Redesigning a Minibinder Against a Bacterial Cell Division Inhibitor: Worked Variants

The target is a bacterial cell division inhibitor, possibly one domain of it. The binder is a 92-residue minibinder.

Target sequence: MTRTVELTTWLDAPPEAVWDHAQTSALLRHVAAPLIRFVPCGGRFPRRWTPGEYRAWMFVFGILPIGWQVIGIEFPTSPPTAHVLRDNGHSPFVRRWDHWVEIAPGDGCTRYTDRVHIDAGMLTPLVAGFARLFYAHRQKRWRALAKNGFHALRK
Starting design: LLLKIIKFFLDLAEDDKNYKVRIYDDDNYEDYEERPYEWFYSYDDDGYAPPNAKDVSGKIDVKEVLIFLAIIIILMFLFRFFPELFFKIFFR

Computed backbone of the complex, before any changes:
């Protein structure tokens, strides 16, 4: 059983600025906090993502460890007017967490979409419910970052 | 800590007007992987969407939030009082 969850929001920033930050590991840490803290299993995440697999421990609210996740960064072919990033991931309980990001122009700002394809067997409905909440949280933080000129990332 | 977690989910529920959500079951996922950019074009009225896609925008289910809150509380209790069992489950 595979379930797809797709969330779309609009960001008050130019698409190129959104795309620039989307390619950074600092962005991931910021938008996932405080719900999930990602800790690289070995070394550090690159400052900017390159294609490859990255393994990370996950901590719910920074304190409850729930195992590891593979982050599988790819840069697929995109439409001429959009930027696409793929995180083709998995974990011990989630056989497929295949996350696609589209960043496109929209209404003088950016249309930002998270789409995730989930296969967790019998847990798929539960994991999809979490994904909806997780990406809703990420998009809330994205909107705040964009409105504030990404100042919170300059720490 | 529990009050902060509850507030987190309540704040998130208030934000549900600021994005659109579609959910669908996908027996043909492999086909979508080969042509991923066509899926993004489906946000326009003329775009692609699976026949059974459901728009659930603006409807964060309080029951679902309570389920996830309960799961988190149970896992925190298990981690605090039964850490060996917890690690056996999540880190094997």
């Amino acid at each position: 059983m595979t379930r797809t969850v797709e969330l779309t929001t609009w960001l008050d920033a130019p698409p190129e600025a959104v795309w620039d930050h989307a390619q950074t590991s600092a962005l991931l840490r910021h938008v996932a906090a405080p719900l999930i803290r990602f800790v690289p299993c070995g070394g550090r995440f690159p400052r900017r993502w390159t294609p490859g697999e990255y393994r990370a421990w996950m901590f719910v609210f920074g304190i409850l460890p729930i195992g590891w996740q593979v982050i599988g960064i790819e840069f697929p072919t995109s439409p001429p007017t959009a930027h696409v990033l793929r995180d083709n991931g998995h974990s011990p309980f989630v056989r497929r967490w295949d996350h696609w990001v589209e960043i496109a122009p929209g209404d003088g700002c950016t249309r930002y979409t998270d789409r995730v394809h989930i296969d967790a067997g019998m847990l798929t409905p539960l994991v999809a419910g979490f994904a909806r909440l997780f990406y809703a949280h990420r998009q809330k933080r994205w909107r705040a970052l964009a409105k504030n000129g990404f100042h919170a990332l300059r720490k | 800590l529990l009050l902060k977690i509850i507030k987190f989910f309540l704040d998130l529920a208030e934000d549900d007007k600021n994005y659109k959500v579609r959910i669908y079951d996908d027996d043909n996922y492999e086909d979508y992987e080969e042509r991923p950019y066509e899926w993004f074009y489906s946000y326009d009225d003329d775009g692609y969407a699976p026949p059974n896609a459901k728009d659930v925008s603006g409807k964060i289910d309080v029951k679902e939030v309570l389920i996830f809150l309960a799961i988190i509380i149970i896992l925190m209790f298990l981690f605090r009082f039964f850490p060996e069992l917890f690690f056996k489950i999540f880190f094997r």

Binder residues 20 to 26 form an edge strand that pairs, backbone to backbone, with target residues Thr2 to Thr8. Binder helix 1 lies against target residues Phe61, Leu133, Ala136 and His137. Helix 2 crosses a patch rich in charge and aromatic rings: Arg86, Arg96, Asp98, Trp100, Arg115 and His117. Helices 3 and 4 cover greasy ground around Leu64, Pro65, Phe93 and Leu126. All structures and outcomes here are computed, not measured, so real binding could differ from what the models predict.

Each variant is compared with the best design so far, called the template.

1. What happens when two phenylalanines near target Pro65 are replaced, by F79I in helix 3 and F91N near the C-terminus? In the template, Phe79 packs on Leu64 and Pro65, and Phe91 on Trp57, Pro65 and Gly67. Result: the pair is predicted to leave binding about unchanged, so the template stays. Ile79 keeps only Pro65, and Asn91 just grazes Trp57. The rest of the greasy surface may compensate for the lost contact.

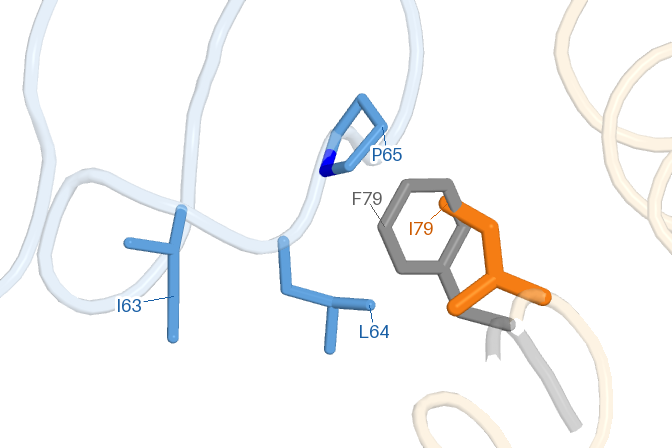
Close-up of F79I, with the old side chain gray, the new one orange and target residues Ile63, Leu64 and Pro65 blue. Throughout, dashed lines are the polar contacts of just the one model drawn; the text counts only contacts that most of the models share.

2. Can I23Y, E33R and F91Y be made together? Ile23, in the edge strand, packs on Arg3 and Val5; Glu33, in helix 2, forms a salt bridge with Arg86; Phe91 packs on Trp57, Pro65 and Gly67. Result: no real change in binding is predicted, and the template stands. Tyr91 keeps its neighbors and adds a hydrogen bond to the backbone of Gly67. Arg33 now sits near target Arg96, a like charge, which may offset that gain.

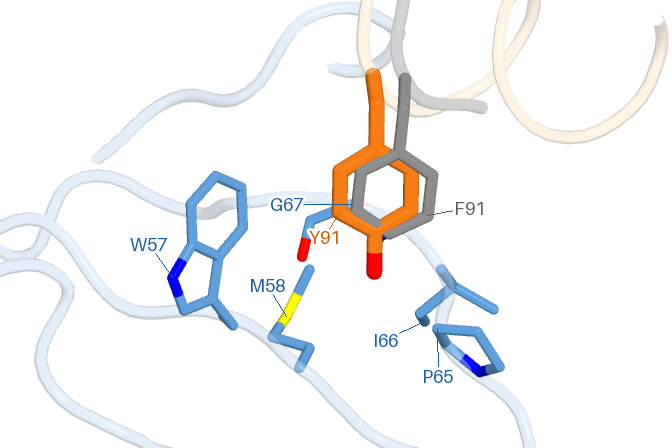
Close-up of F91Y beside target residues Trp57, Pro65 and Gly67.

3. How much do two polar side chains matter, if R22G and Y29F remove them? Arg22 pairs with Glu6 through its backbone and through a salt bridge. Tyr29, in helix 2, hydrogen-bonds to Arg96 and Asp98 and packs on both and on His117. Result: predicted binding stays about level, and the template is kept. Gly22 retains the backbone pairing, while Phe29 still packs on Arg96 and His117 without the hydrogen bonds. The ring and the strand pairing may supply most of what these positions offer.

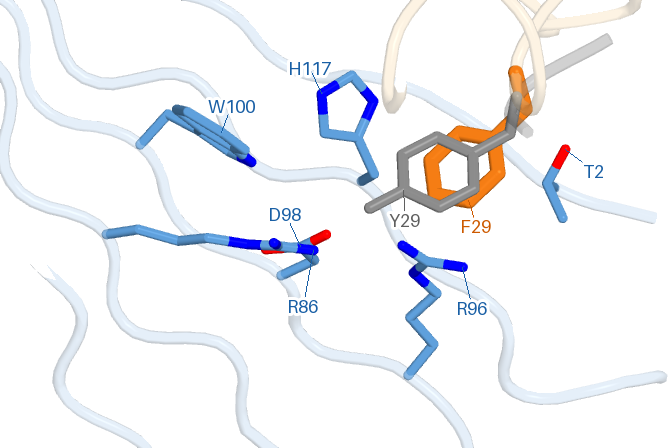
Close-up of Y29F beside target residues Arg96, Asp98 and His117.

4. Does the edge strand accept R22Q with I23V? The residues replaced are the Arg22 that bridges to Glu6 and the Ile23 that packs on Arg3 and Val5. Result: again, binding is predicted to be much the same, and neither substitution is carried forward. Gln22 keeps the backbone pairing but not the salt bridge; Val23 holds Arg3 and Val5 and also reaches Arg132. Both are ordinary strand residues, which probably helps the pairing survive.

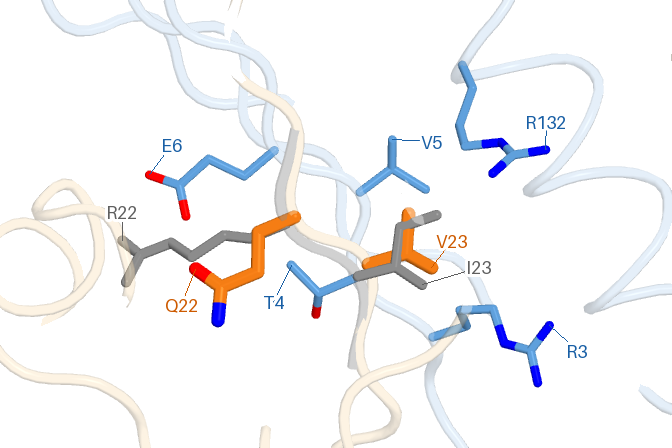
Close-up of I23V and R22Q beside target residues Arg3, Val5, Glu6 and Arg132.

5. What do D15N and F68G do? Asp15, in the loop after helix 1, packs on Lys140 and forms a salt bridge with Arg143. Phe68, in helix 3, packs on Leu126, Gly129, Phe130 and Leu133. Result: this variant is predicted to impair binding, so the template remains. Neither new residue makes a steady contact with the target. Losing a large ring from a greasy surface is a likely cost, though the lost charge pair could share the blame.

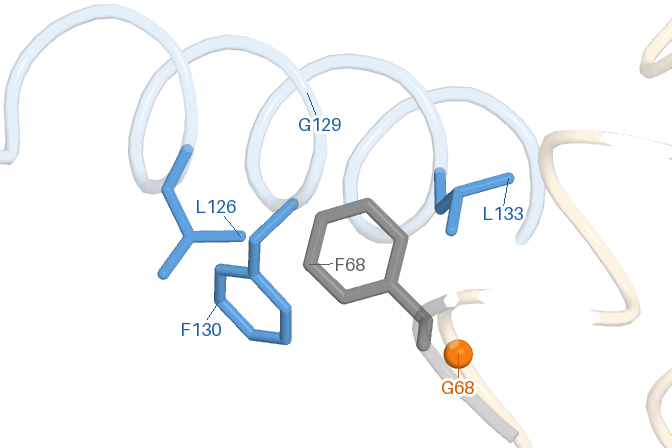
Close-up of F68G beside target residues Leu126, Gly129, Phe130 and Leu133.

6. What follows from D27E, Y32F and P36M? Asp27, just before helix 2, and Tyr32, within it, make no steady contact with the target; Pro36 packs on Trp100. Result: the trio is predicted to improve binding and becomes the new template. Glu27 hydrogen-bonds to Thr4, and its backbone to Thr2. Phe32 packs on Thr4, Asp98, Trp100 and His117, while Met36 covers Trp100 and Arg115. The added greasy contact around Trp100 plausibly helps, but the three effects are not separated.

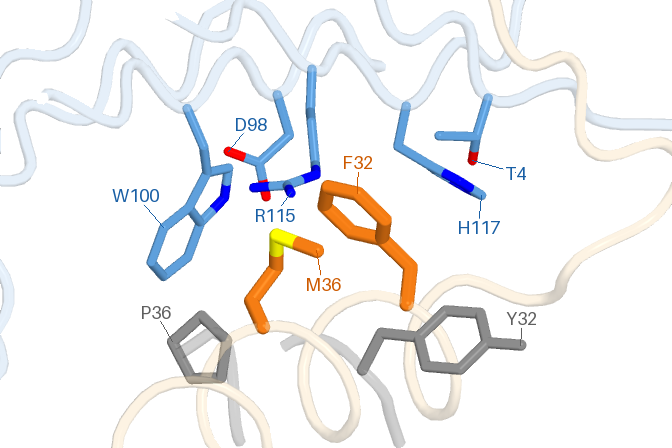
Close-up of Y32F and P36M beside target residues Thr4, Asp98, Trp100, Arg115 and His117.

7. Are L12M, Y48F and L75P tolerated? Leu12, in helix 1, packs on Leu133, Ala136 and His137; Tyr48 has no steady contact; Leu75, in helix 3, packs on Leu64. Result: binding is predicted to be impaired, and the template is unchanged. Met12 loses Leu133, Phe48 still touches nothing steadily, and Pro75 stays on Leu64. The lost Leu133 contact may contribute, but the variant does not single out a culprit.

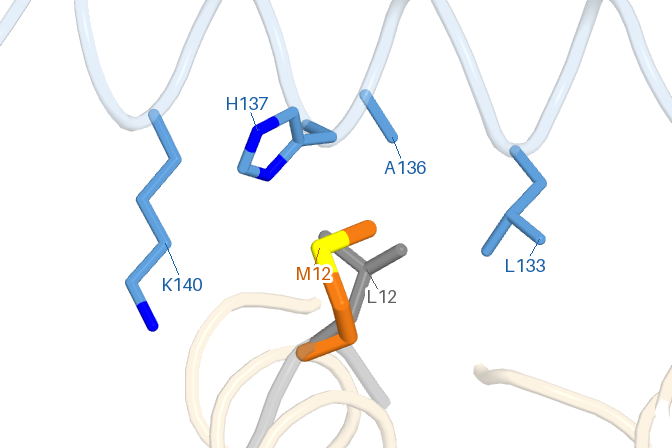
Close-up of L12M beside target residues Leu133, Ala136 and His137.

8. What if three ring-bearing residues shrink at once, through F8V, Y19T and F68L? Phe8, in helix 1, packs on Pro34, Leu35, Phe61 and His137; Tyr19 on Leu7, Thr9 and Ala136; Phe68 on Leu126, Gly129, Phe130 and Leu133. Result: the variant is predicted to bind less well, and the template holds. Val8 keeps Pro34 and Phe61, Leu68 keeps only Leu133, and Thr19 keeps Leu7 while gaining a hydrogen bond to Arg143. Lost greasy contact probably outweighs that one polar gain.

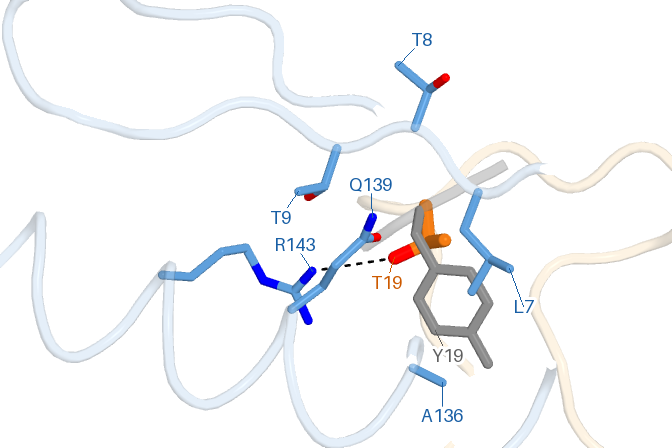
Close-up of Y19T beside target residues Leu7, Thr9, Ala136 and Arg143.

9. What do N18G and F86Y bring? Asn18, in the loop before the edge strand, offers backbone hydrogen bonds to Thr9 and Arg143 and packs on Arg143. Phe86, in helix 4, packs on Leu64 and Pro65. Result: together they are predicted to improve binding, and both enter the template. Gly18 keeps the backbone bonds without the packing. Tyr86 keeps its greasy contacts and adds a hydrogen bond to the backbone of Pro65, a plausible source of the gain, although the pair was not split.

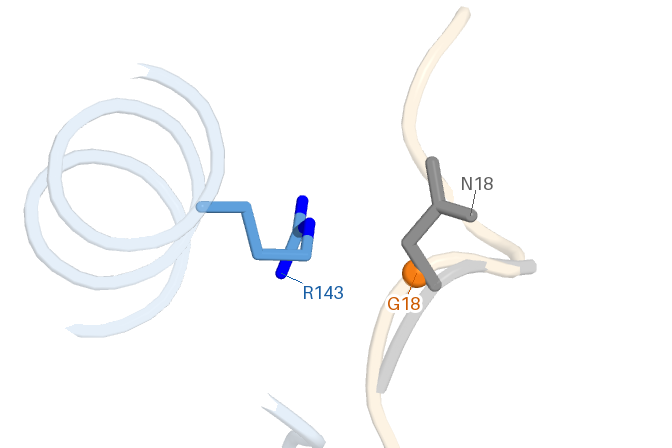
Close-up of N18G beside target residue Arg143.

10. How does the strand end respond to R22E, D26V and E33I? Arg22 pairs with and packs on Glu6, Asp26 only brushes Thr2, and Glu33 forms a salt bridge with Arg86. Result: a large loss of binding is predicted, and the template stays. Glu22 keeps its backbone pairing but brings a negative charge close to Glu6. Val26 gains packing on His117, while Ile33 merely skims its surroundings. Since Gly22 and Gln22 came in variants that held level, repulsion from Glu6 is a reasonable suspect, though not an isolated one.

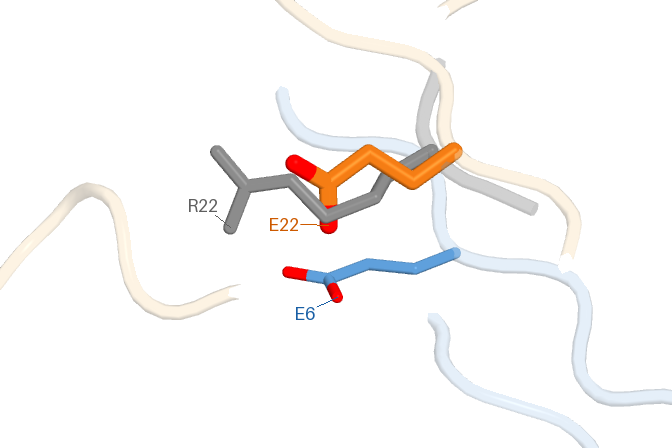
Close-up of R22E beside target residue Glu6.

11. Can Phe8 become another greasy residue, in F8L with F91Y? Phe8 packs on Pro34, Leu35, Phe61 and His137, and Phe91 on Trp57 and Pro65. Result: binding is predicted to be far worse, and the template is retained. The model does not settle on a reliable placement for this variant, so its contacts cannot be read. Tyr91 also appeared in variant 2, which held level, so suspicion falls on the loss of the ring at position 8.

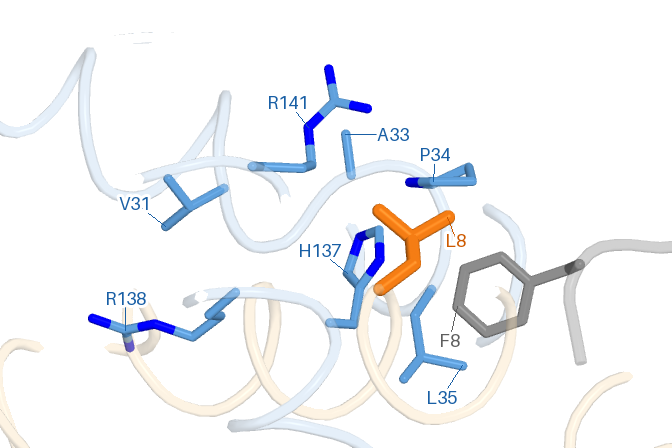
Close-up of F8L, with the variant laid onto the earlier design's pose, near target residues Pro34, Leu35 and His137.

12. What if position 8 loses its side chain altogether, in F8G with F91M? The residues replaced are the same two phenylalanines, with the same partners. Result: this variant is predicted to impair binding, leaving the template as it was. Gly8 has no steady contact with the target, while Met91 still packs on Trp57 and Pro65. The bare position 8 is the likelier cause.

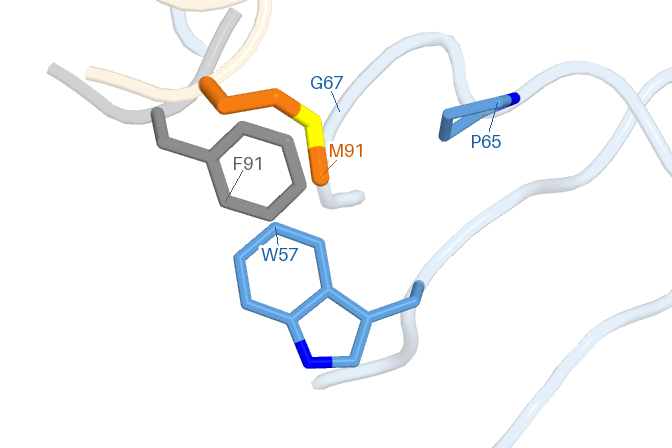
Close-up of F91M beside target residues Trp57, Pro65 and Gly67.

13. Do K20T and F90H suit their surroundings? Lys20, in the edge strand, pairs with Thr8 and packs on Trp10; Phe90, in helix 4, packs on Ile66 and Phe93. Result: weaker binding is predicted, and the template continues. Thr20 keeps both of its contacts, but His90 keeps only Ile66. Histidine is more polar than phenylalanine, which may fit this greasy spot poorly.

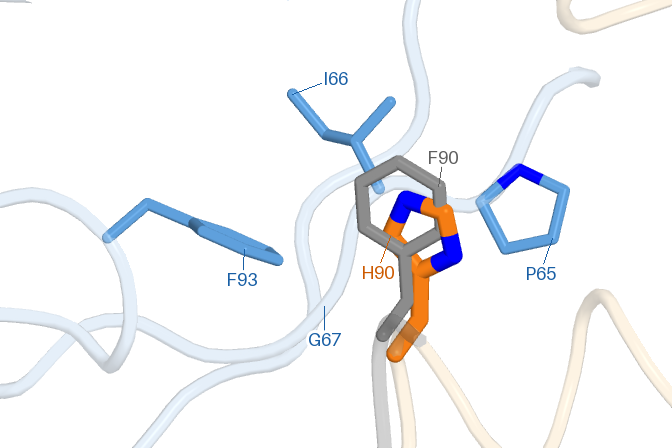
Close-up of F90H beside target residues Ile66 and Phe93.

14. Can greasy residues in helix 3 be exchanged for similar ones, in I72M and L75I? Ile72 packs on Val60, and Leu75 on Leu64. Result: the exchange is predicted to impair binding, so the template is kept. Met72 and Ile75 hold the same partners, and the contacts do not clearly explain the loss.

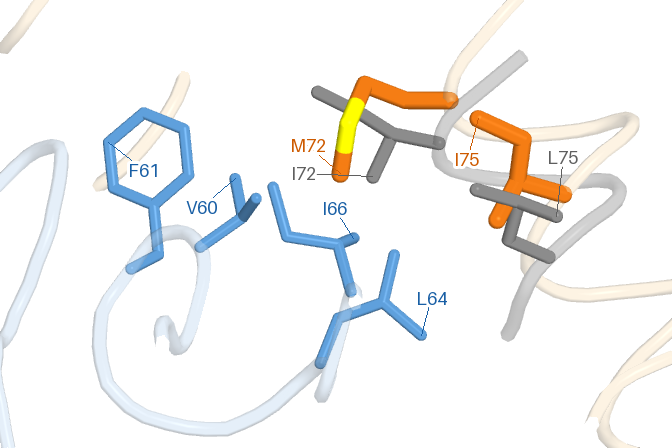
Close-up of I72M and L75I beside target residues Val60 and Leu64.

15. What do L1M and G58S change? Leu1 packs on Ile63, and Gly58, in the loop before helix 3, only skims Arg132. Result: the pair is predicted to improve binding, and both substitutions join the template. Met1 still packs on Ile63 and Ser58 still skims Arg132, so the contacts leave the gain unexplained.

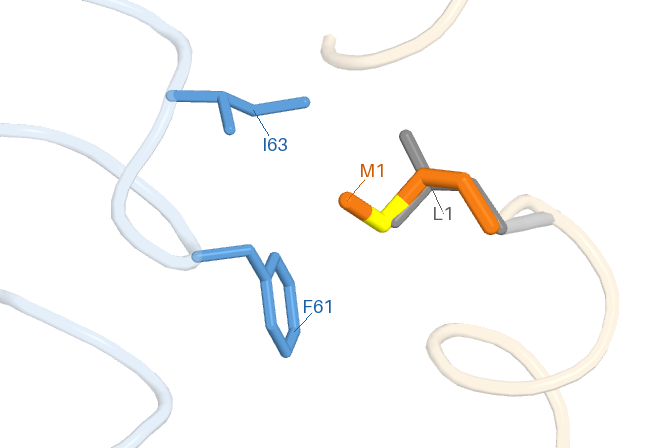
Close-up of L1M beside target residues Phe61 and Ile63.

The best design overall is therefore variant 15, which carries L1M, N18G, D27E, Y32F, P36M, G58S and F86Y. It is predicted to bind far better than the starting design.

Final design: MLLKIIKFFLDLAEDDKGYKVRIYDDENYEDFEERMYEWFYSYDDDGYAPPNAKDVSSKIDVKEVLIFLAIIIILMFLFRFFPELYFKIFFR

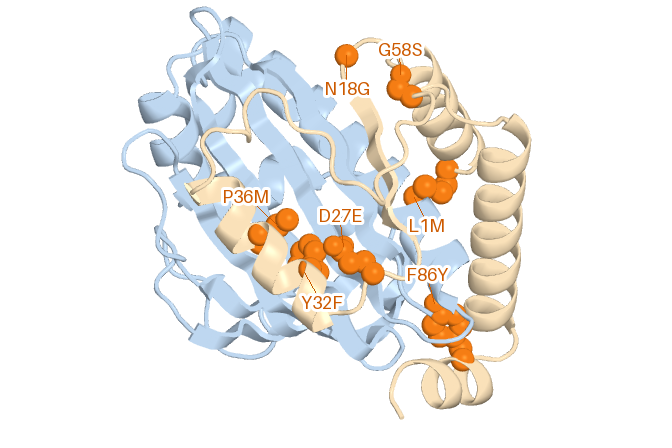
The whole final complex, with the target pale blue, the binder pale orange and the side chains that differ from the start shown as orange spheres.

What does this target want from a binder? The predictions favor a large aromatic ring at position 8, against Pro34, Leu35, Phe61 and His137: valine, leucine and glycine all came in losing variants. They also favor phenylalanine at 68, where glycine and leucine fared no better, though always alongside other substitutions. Leucine at 12 and 75 and phenylalanine at 90 look worth keeping, with the same doubt. Over Trp100, phenylalanine at 32 and methionine at 36 arrived with a gain, as did glutamate at 27 near Thr2 and Thr4. Tyrosine at 86 adds a polar contact without giving up greasy ones. The edge strand should keep its backbone pairing; position 22 tolerates arginine, glycine or glutamine, but a negative charge facing Glu6 is best avoided. Positions 23 and 91 appear forgiving. Above all, the predictions advise against shrinking the rings that cover greasy surface.